The target is an acetyltransferase from Streptococcus.

Target sequence: MTELEKMLAGHLYDASDPVLRQEREVARKQMANFNRELEPKKRSSILKEWLGQTGQDIYMEPHFVCDYGSNIYLGENFYANFNTTMLDVCEIHIGKNAMIGPNCQFLYL

Starting nanobody, numbered sequentially along the chain: QVQLVESGGGLVQPGRSLRLSCAASGYKRKINIMAWYRQAPGKQRELVASISIDGSTYYADSVKGRFTISRDNGKNTVYLQMNSLKPEDTAVYYCNVPRNRYWGQGTQVTVSS

Predicted structure:
């Protein structure tokens, strides 16, 4: 099993694994890009290219933070207000038509 | 599902070079991380090199300075340039990407006099 497979299966894993570190490095850049982008359509495009899956009509306010991004799966018509945190060391699946208020946190151990 | 097809293996003498390629199909977006692994007979599969969409790279100590990983982001294709090949590099080489549970058949690299 790769360390990513161990992580997603809830097993002990090595967080210093090169592939996991590279994914977190990509995530840091995408969070920075998302959180400084003033245009809502451009913010949504960043999520569409980065997250594991999204719908077409999605919206999120900054500041968004996560571990990977690539473990996050958003349904259609997703809306999130300011300061959403998703610690996606496990897959996070959010169904269609979700509306998330400010300062919402999705946390895993 | 992503399908990964490795190619470019062969039988070569020590000191020679090979270039492996791997094309991902069935994937509609750019892949953030692409990696090469290898498995010699009786050994565990090991990470050889990996490259991120923004160009950061990792190499196992046994191949640093001899192997170069690269990618074409427009095609979701990853390459491994293997220079100064040694008998110890003999293995089946696989590419894979994060979250893909299915390994391809790989491409055999044999370095022998």
């Amino acid at each position: 099993m790769t360390e990513l497979e161990k992580m997603l299966a809830g097993h002990l894993y090595d967080a210093s694994d090169p592939v996991l570190r590279q994914e977190r490095e990509v995530a840091r850049k995408q969070m920075a890009n998302f959180n400084r982008e003033l245009e809502p359509k451009k913010r949504s495009s960043i999520l569409k290219e980065w997250l594991g899956q999204t719908g077409q009509d999605i919206y999120m306010e900054p500041h968004f933070v996560c571990d990977y991004g690539s473990n996050i799966y958003l349904g259609e018509n997703f809306y999130a207000n300011f300061n959403t945190t998703m610690l996606d060391v496990c897959e996070i699946h959010i169904g269609k038509n979700a509306m998330i208020g400010p300062n919402c946190q999705f946390l895993y151990l | 599902q992503v399908q990964l097809v490795e190619s470019g293996g062969g039988l070569v003498q020590p000191g020679r070079s090979l270039r492996l390629s791997c094309a991902a199909s069935g994937y509609k977006r750019k892949i953030n991380i692409m990696a090469w692994y290898r498995q010699a007979p009786g050994k565990q599969r090991e990470l050889v090199a990996s490259i991120s969409i923004d160009g950061s790279t990792y190499y196992a100590d046994s191949v640093k300075g001899r192997f170069t990983i690269s990618r074409d982001n427009g095609k979701n294709t990853v390459y491994l340039q293997m220079n100064s090949l040694k008998p110890e590099d003999t293995a089946v080489y696989y590419c894979n990407v994060p979250r893909n549970r299915y390994w391809g058949q790989g491409t055999q690299v044999t370095v022998s006099s």

Every structure and outcome here is a model's prediction, not an experimental result.

## R29H+T57D

Is R29H+T57D worth pursuing? No, it is predicted to bind worse than the starting design, our first reference. The binder's Arg29, in CDR1, hydrogen-bonds to the backbone of target Lys48, Leu51 and Gly52. The shorter histidine keeps only the Lys48 bond. Binder position 57, in CDR2, just grazes target Gln22 either way.

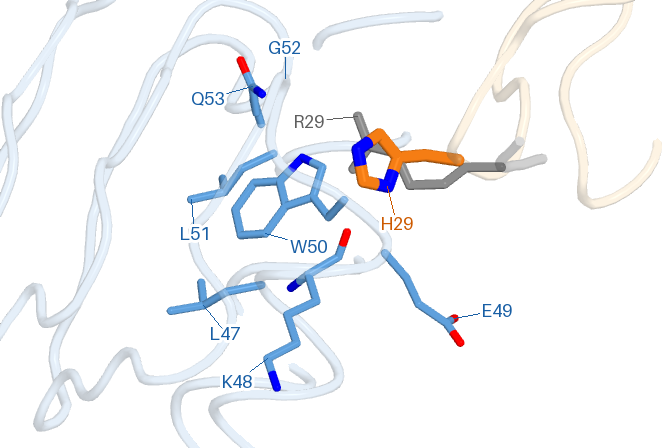
R29H beside target Lys48, Leu51 and Gly52, with the old side chain gray, the new one orange and the target blue. Dashes in these pictures mark polar contacts in a single prediction; a bond that most other predictions lack is treated as absent in the text.

## R29Q+S50R

Does R29Q+S50R hurt predicted binding? Yes, badly, and the mutant cannot be placed reliably on the target. In the reference, the binder's small Ser50, in CDR2, hydrogen-bonds to target Gln22. Arginine may be too bulky there, though losing Arg29's backbone bonds could also matter.

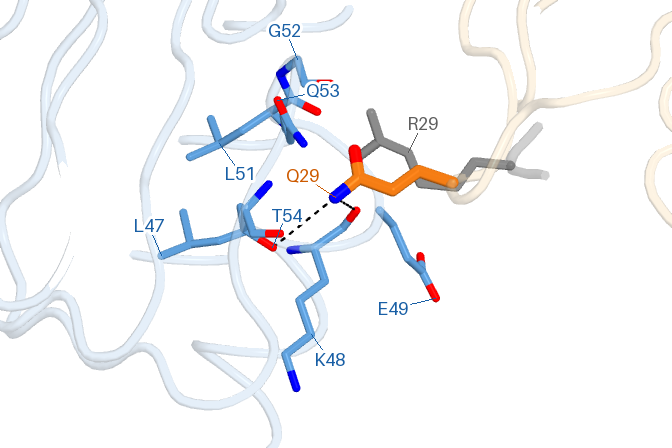
R29Q near target Lys48, Leu51 and Gly52.

## R29Y+N100T

Is R29Y+N100T predicted to improve on the reference? No, it is a step backward. The binder's Tyr29 rests against target Gln53, giving up arginine's hydrogen bonds to the loop backbone, a plausible cost. Binder position 100, in CDR3, makes no lasting contact before or after.

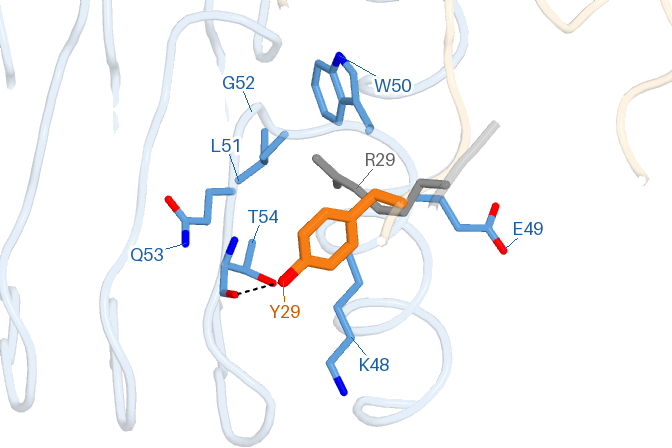
R29Y with target Lys48 through Thr54.

## S52F+R99S

Is S52F+R99S worth taking further? No, its computed binding is weaker. The binder's Arg99, in CDR3, forms a salt bridge with target Glu23, touches Leu4 and hydrogen-bonds to Ser70 and Asn71. Serine offers only a backbone bond to Glu23, probably leaving this site underfilled. In CDR2, Phe52 leans on target Val26, but the backbone bonds from binder Ser50 and Ser56 to Gln22 disappear.

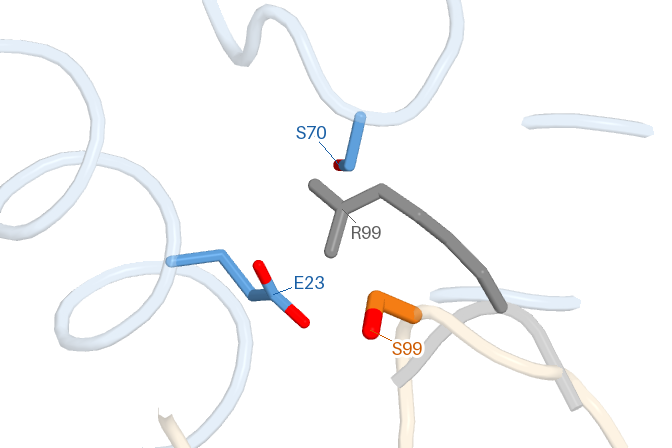
R99S with target Glu23 and Ser70, the old binder laid onto the new pose.

## I33V+R99F

Does I33V+R99F harm binding? No, it is predicted to help, and this mutant becomes the reference. The binder's Phe99 gives up the salt bridge but nestles among target Leu4, Met7, Leu8, Glu23, Tyr68, Ser70 and Asn71. Much of that lining is nonpolar, which suggests that an aromatic ring suits it better than a charge. Val33, in CDR1, keeps isoleucine's contacts with target Gln22 and Glu23, and binder Lys30 gains a salt bridge to target Glu49. Neither mutation is tested alone.

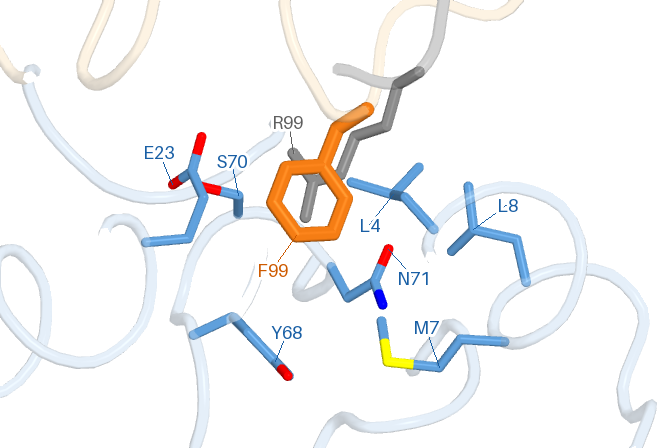
R99F among target Leu4, Met7, Leu8, Glu23, Tyr68, Ser70 and Asn71.

## R29K+I31P

Would you expect R29K+I31P to beat the reference? It is predicted to, and both mutations are carried forward. Binder position 29 moves from target Glu49 to Leu51 and Gly52. Binder Asn32 trades its bond to target Glu23 for one to the Trp50 backbone, while Lys30 loses its salt bridge. Like the isoleucine before it, Pro31 has no persistent target contact, so any benefit from it may come from stiffening CDR1.

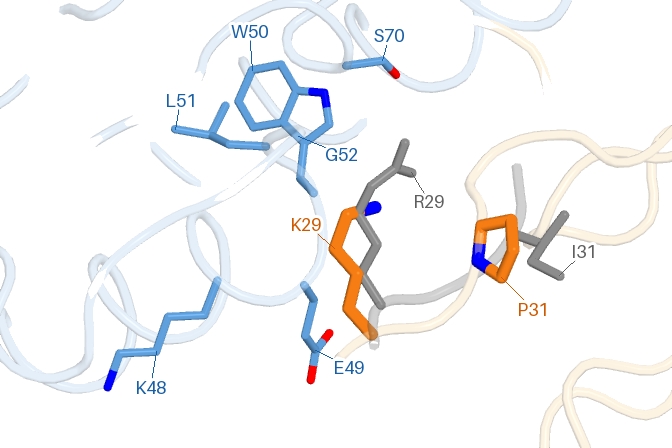
R29K+I31P near target Glu49, Trp50, Leu51 and Gly52.

## S56A+Y58L

Is S56A+Y58L worth pursuing? No, the model has it binding worse. In the binder's CDR2, Ala56 keeps the backbone bond to target Gln22, and Leu58 still touches Pro18. However, binder Leu47 loses Pro18 and Ile53 loses Val26. Aromatic rings stack well against proline, so leucine may be a poorer partner than tyrosine.

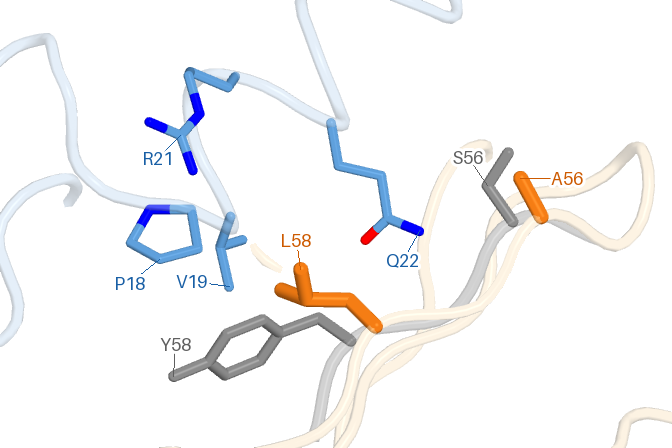
S56A+Y58L beside target Pro18 and Gln22.

## K29Q+S50D

Does K29Q+S50D hurt? Yes, predicted binding falls sharply, and no trustworthy pose emerges. The reference has binder Lys29 against target Leu51 and Gly52, and Ser50 bonded to Gln22. Burying aspartate's charge could be costly. Yet both mutants with a charge at 50 also carry Gln29, so we cannot separate the causes.

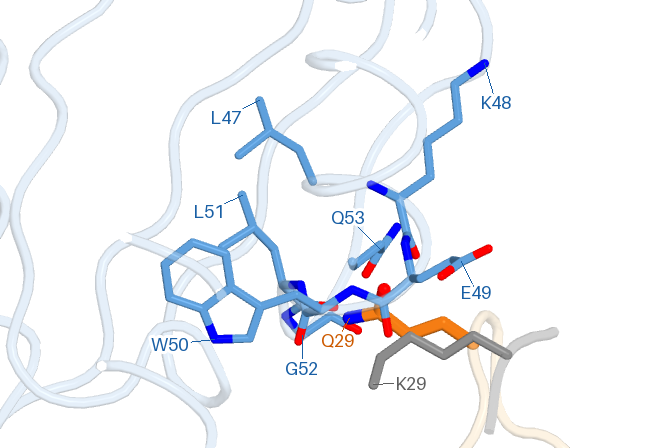
K29Q near target Leu51 and Gly52, the mutant laid onto the earlier design's pose.

## S56G+Y58F

Is S56G+Y58F a predicted improvement? No, it is roughly equal, and the reference stays. The binder's Gly56 still bonds to target Gln22 through its backbone, which needs no side chain. Phe58 keeps a ring against target Pro18, so tyrosine's hydroxyl appears dispensable.

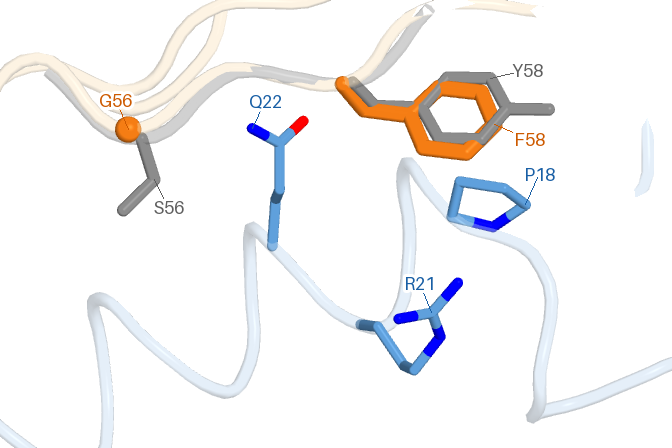
S56G+Y58F beside target Pro18 and Gln22.

## K30T+F99Y

Does K30T+F99Y merit a follow-up? No, it is expected to bind less well. The binder's Tyr99 stays in phenylalanine's site but loses target Met7 and Tyr68, perhaps because its hydroxyl fits poorly among nonpolar neighbours. Meanwhile, Thr30 drops lysine's faint contact with target Glu49, and binder Asn32 loses its bond to the Trp50 backbone.

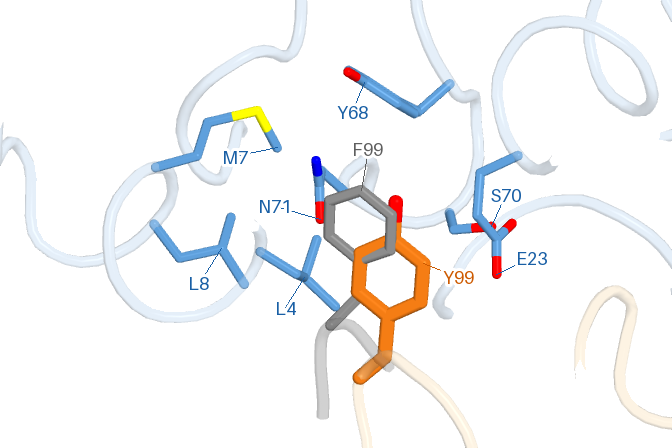
F99Y among target Leu4, Met7, Leu8, Glu23 and Tyr68.

## I53L+Y58W

Does I53L+Y58W weaken predicted binding? Yes, it does. The binder's Ile53, in CDR2, lies against target Val26, a contact that the differently branched leucine fails to hold. Trp58 still meets target Pro18, but its larger ring finds no new partner. Either change could be responsible.

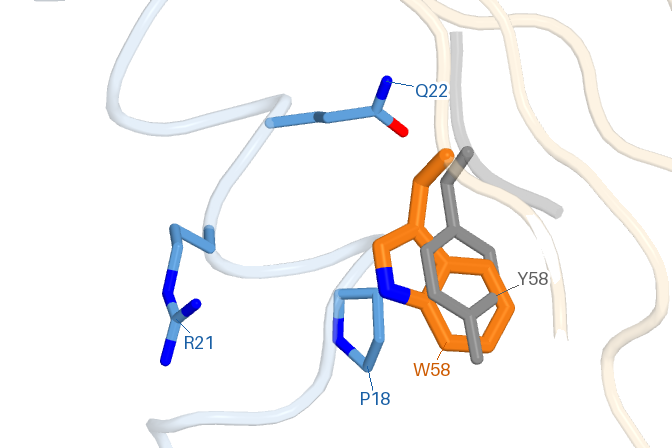
Y58W with target Pro18, Arg21 and Gln22.

## K29R+N100S

Does K29R+N100S come out ahead of the reference? No, the predictions are about level, so it is not kept. The binder's Arg29 touches target Glu49 and Leu51 and bonds to the Leu51 backbone, whereas lysine lies against Leu51 and Gly52. Ser100 loses only a marginal contact with target Tyr73. Either long, positive side chain seems to serve at 29, hinting that Pro31 mattered in the earlier gain.

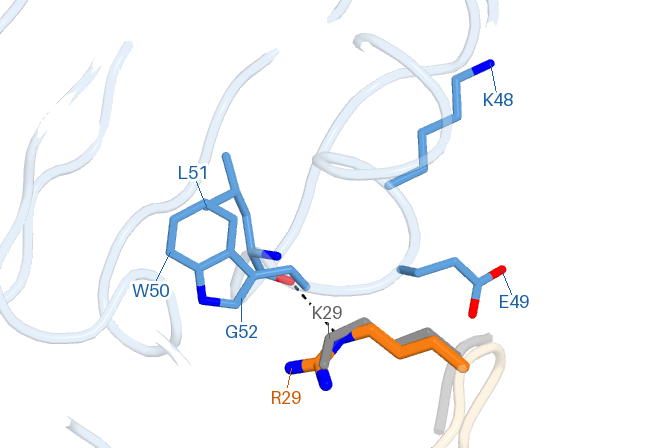
K29R beside target Glu49, Leu51 and Gly52.

## K30S+S50N

Is K30S+S50N worth pursuing? Yes, it is predicted to bind better and becomes the reference. The binder's Asn50 still hydrogen-bonds to target Gln22, but also bonds to the Pro18 backbone and touches Pro18 and Val19. The backbones of binder Ile51 and Ser52 now engage Gln22 too, although Ile53 loses Val26. Ser30, like lysine, only brushes target Glu49. The neutral amide, able to donate and accept hydrogen bonds, is the likelier contributor, though it is not tested alone.

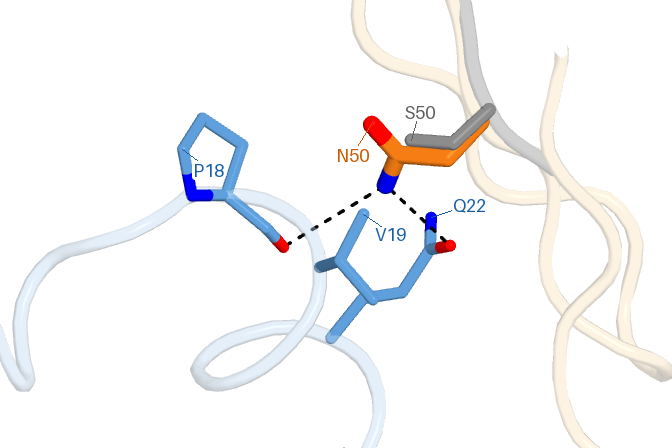
S50N with target Pro18, Val19 and Gln22.

## K29W+S52T

Does K29W+S52T cost anything in predicted binding? Yes, it binds worse. The binder's Trp29 keeps lysine's contact with target Glu49 and adds contact and a backbone bond with Lys48. Thr52 gains target Val26 but loses serine's backbone bond to Gln22. That lost bond, or the missing positive charge near Glu49, may outweigh the added contacts.

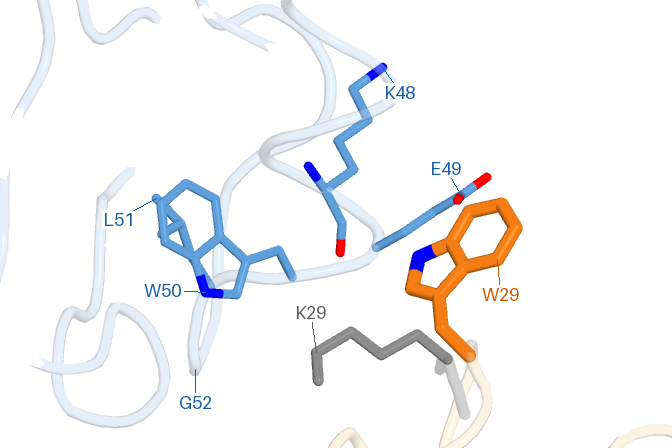
K29W beside target Lys48 and Glu49.

## N32R+S56Y

Is N32R+S56Y predicted to be a step forward? No, it is a long step backward. The binder's Asn32, in CDR1, touches target Val26 and hydrogen-bonds to Ser70 and the Trp50 backbone. Arginine keeps Val26 but swaps those bonds for one to the Glu49 backbone, suggesting that it is too long to make the same bridge. Tyr56 preserves the backbone bond to target Gln22, while binder Asn50 loses its bond to Pro18.

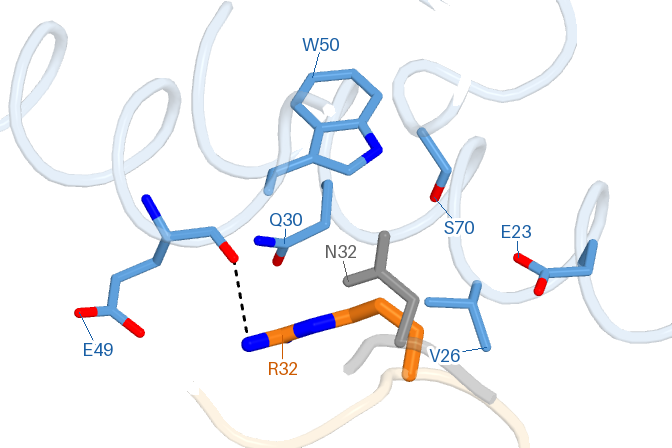
N32R among target Val26, Glu49, Trp50 and Ser70.

## K29A+S52L

Is K29A+S52L worth developing? No, its predicted binding is far worse, with no dependable pose to inspect. Alanine removes the binder side chain that reaches target Glu49, and leucine may crowd Gln22, where Ser52 sits closely. Every larger residue tried at 52 belongs to a poorer mutant, though always alongside another mutation.

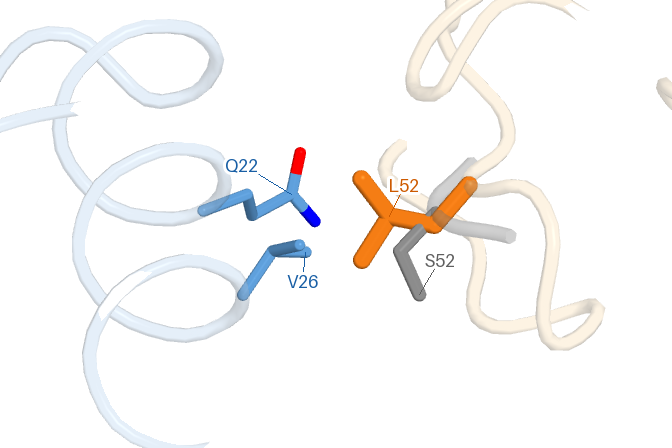
S52L near target Gln22 and Val26.

## S30T+I51L

Does S30T+I51L hurt predicted binding? Yes, severely, conservative as both mutations look. The binder's Leu51 lacks isoleucine's backbone bond to target Gln22, and Thr30 loses a slight touch on Glu49. Binder Asn32, Val33 and Leu47 also lose contact with target Val26, Gln22 and Pro18, respectively. Ile51 may help hold CDR2 in shape, but the contacts alone do not explain so large a drop.

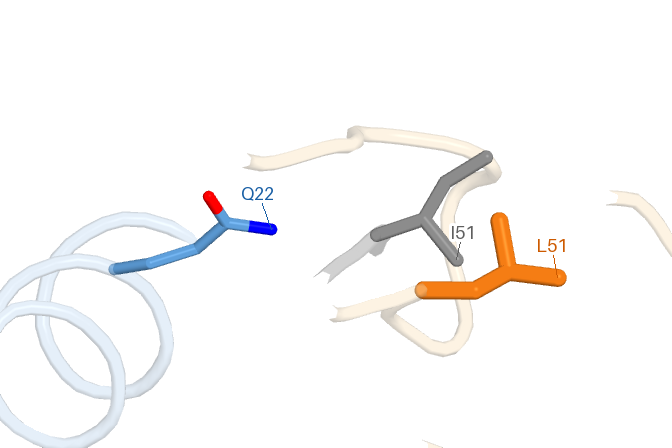
I51L near target Gln22.

## What the target favors

The best design carries R29K+K30S+I31P+I33V+S50N+R99F. It is predicted to bind far better than the start, with a confidently modelled interface.

Final sequence: QVQLVESGGGLVQPGRSLRLSCAASGYKKSPNVMAWYRQAPGKQRELVANISIDGSTYYADSVKGRFTISRDNGKNTVYLQMNSLKPEDTAVYYCNVPFNRYWGQGTQVTVSS

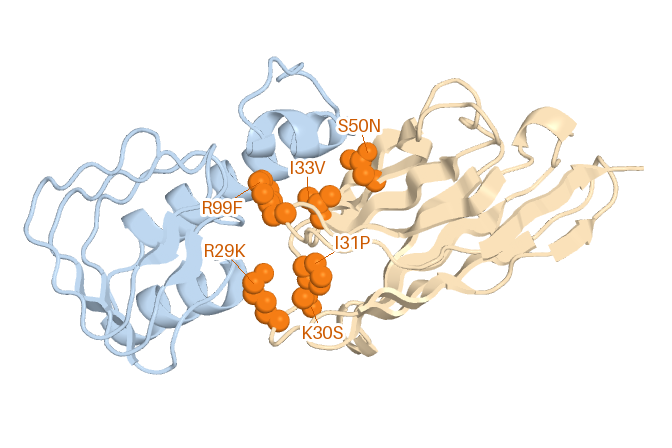
The final complex, with the target pale blue, the binder pale orange and the side chains that differ from the start as orange spheres.

The predictions favor phenylalanine at binder position 99, in the largely nonpolar site formed by target Leu4, Met7 and Tyr68. Around target Gln22, they favor a neutral amide at 50, with Ile51, a small Ser52 and position 56 supplying backbone hydrogen bonds. Target Pro18 is well served by tyrosine or phenylalanine at 58. In CDR1, the preference is for lysine or arginine at 29, near target Glu49, and for Asn32 linking target Trp50 and Ser70, perhaps helped by Pro31.

At the edges, binder Asp54 and Arg101 form salt bridges with target Lys29 and Glu91. Framework residues Tyr37 and Trp103 meet target Thr2, and the binder's Leu47 covers Pro18 and Val19.

The predictions argue against a charge at binder position 50, bulk at 32 or 52, leucine at 51, serine or tyrosine at 99, and an uncharged residue at 29. Since every mutant pairs two mutations, these preferences remain inferences.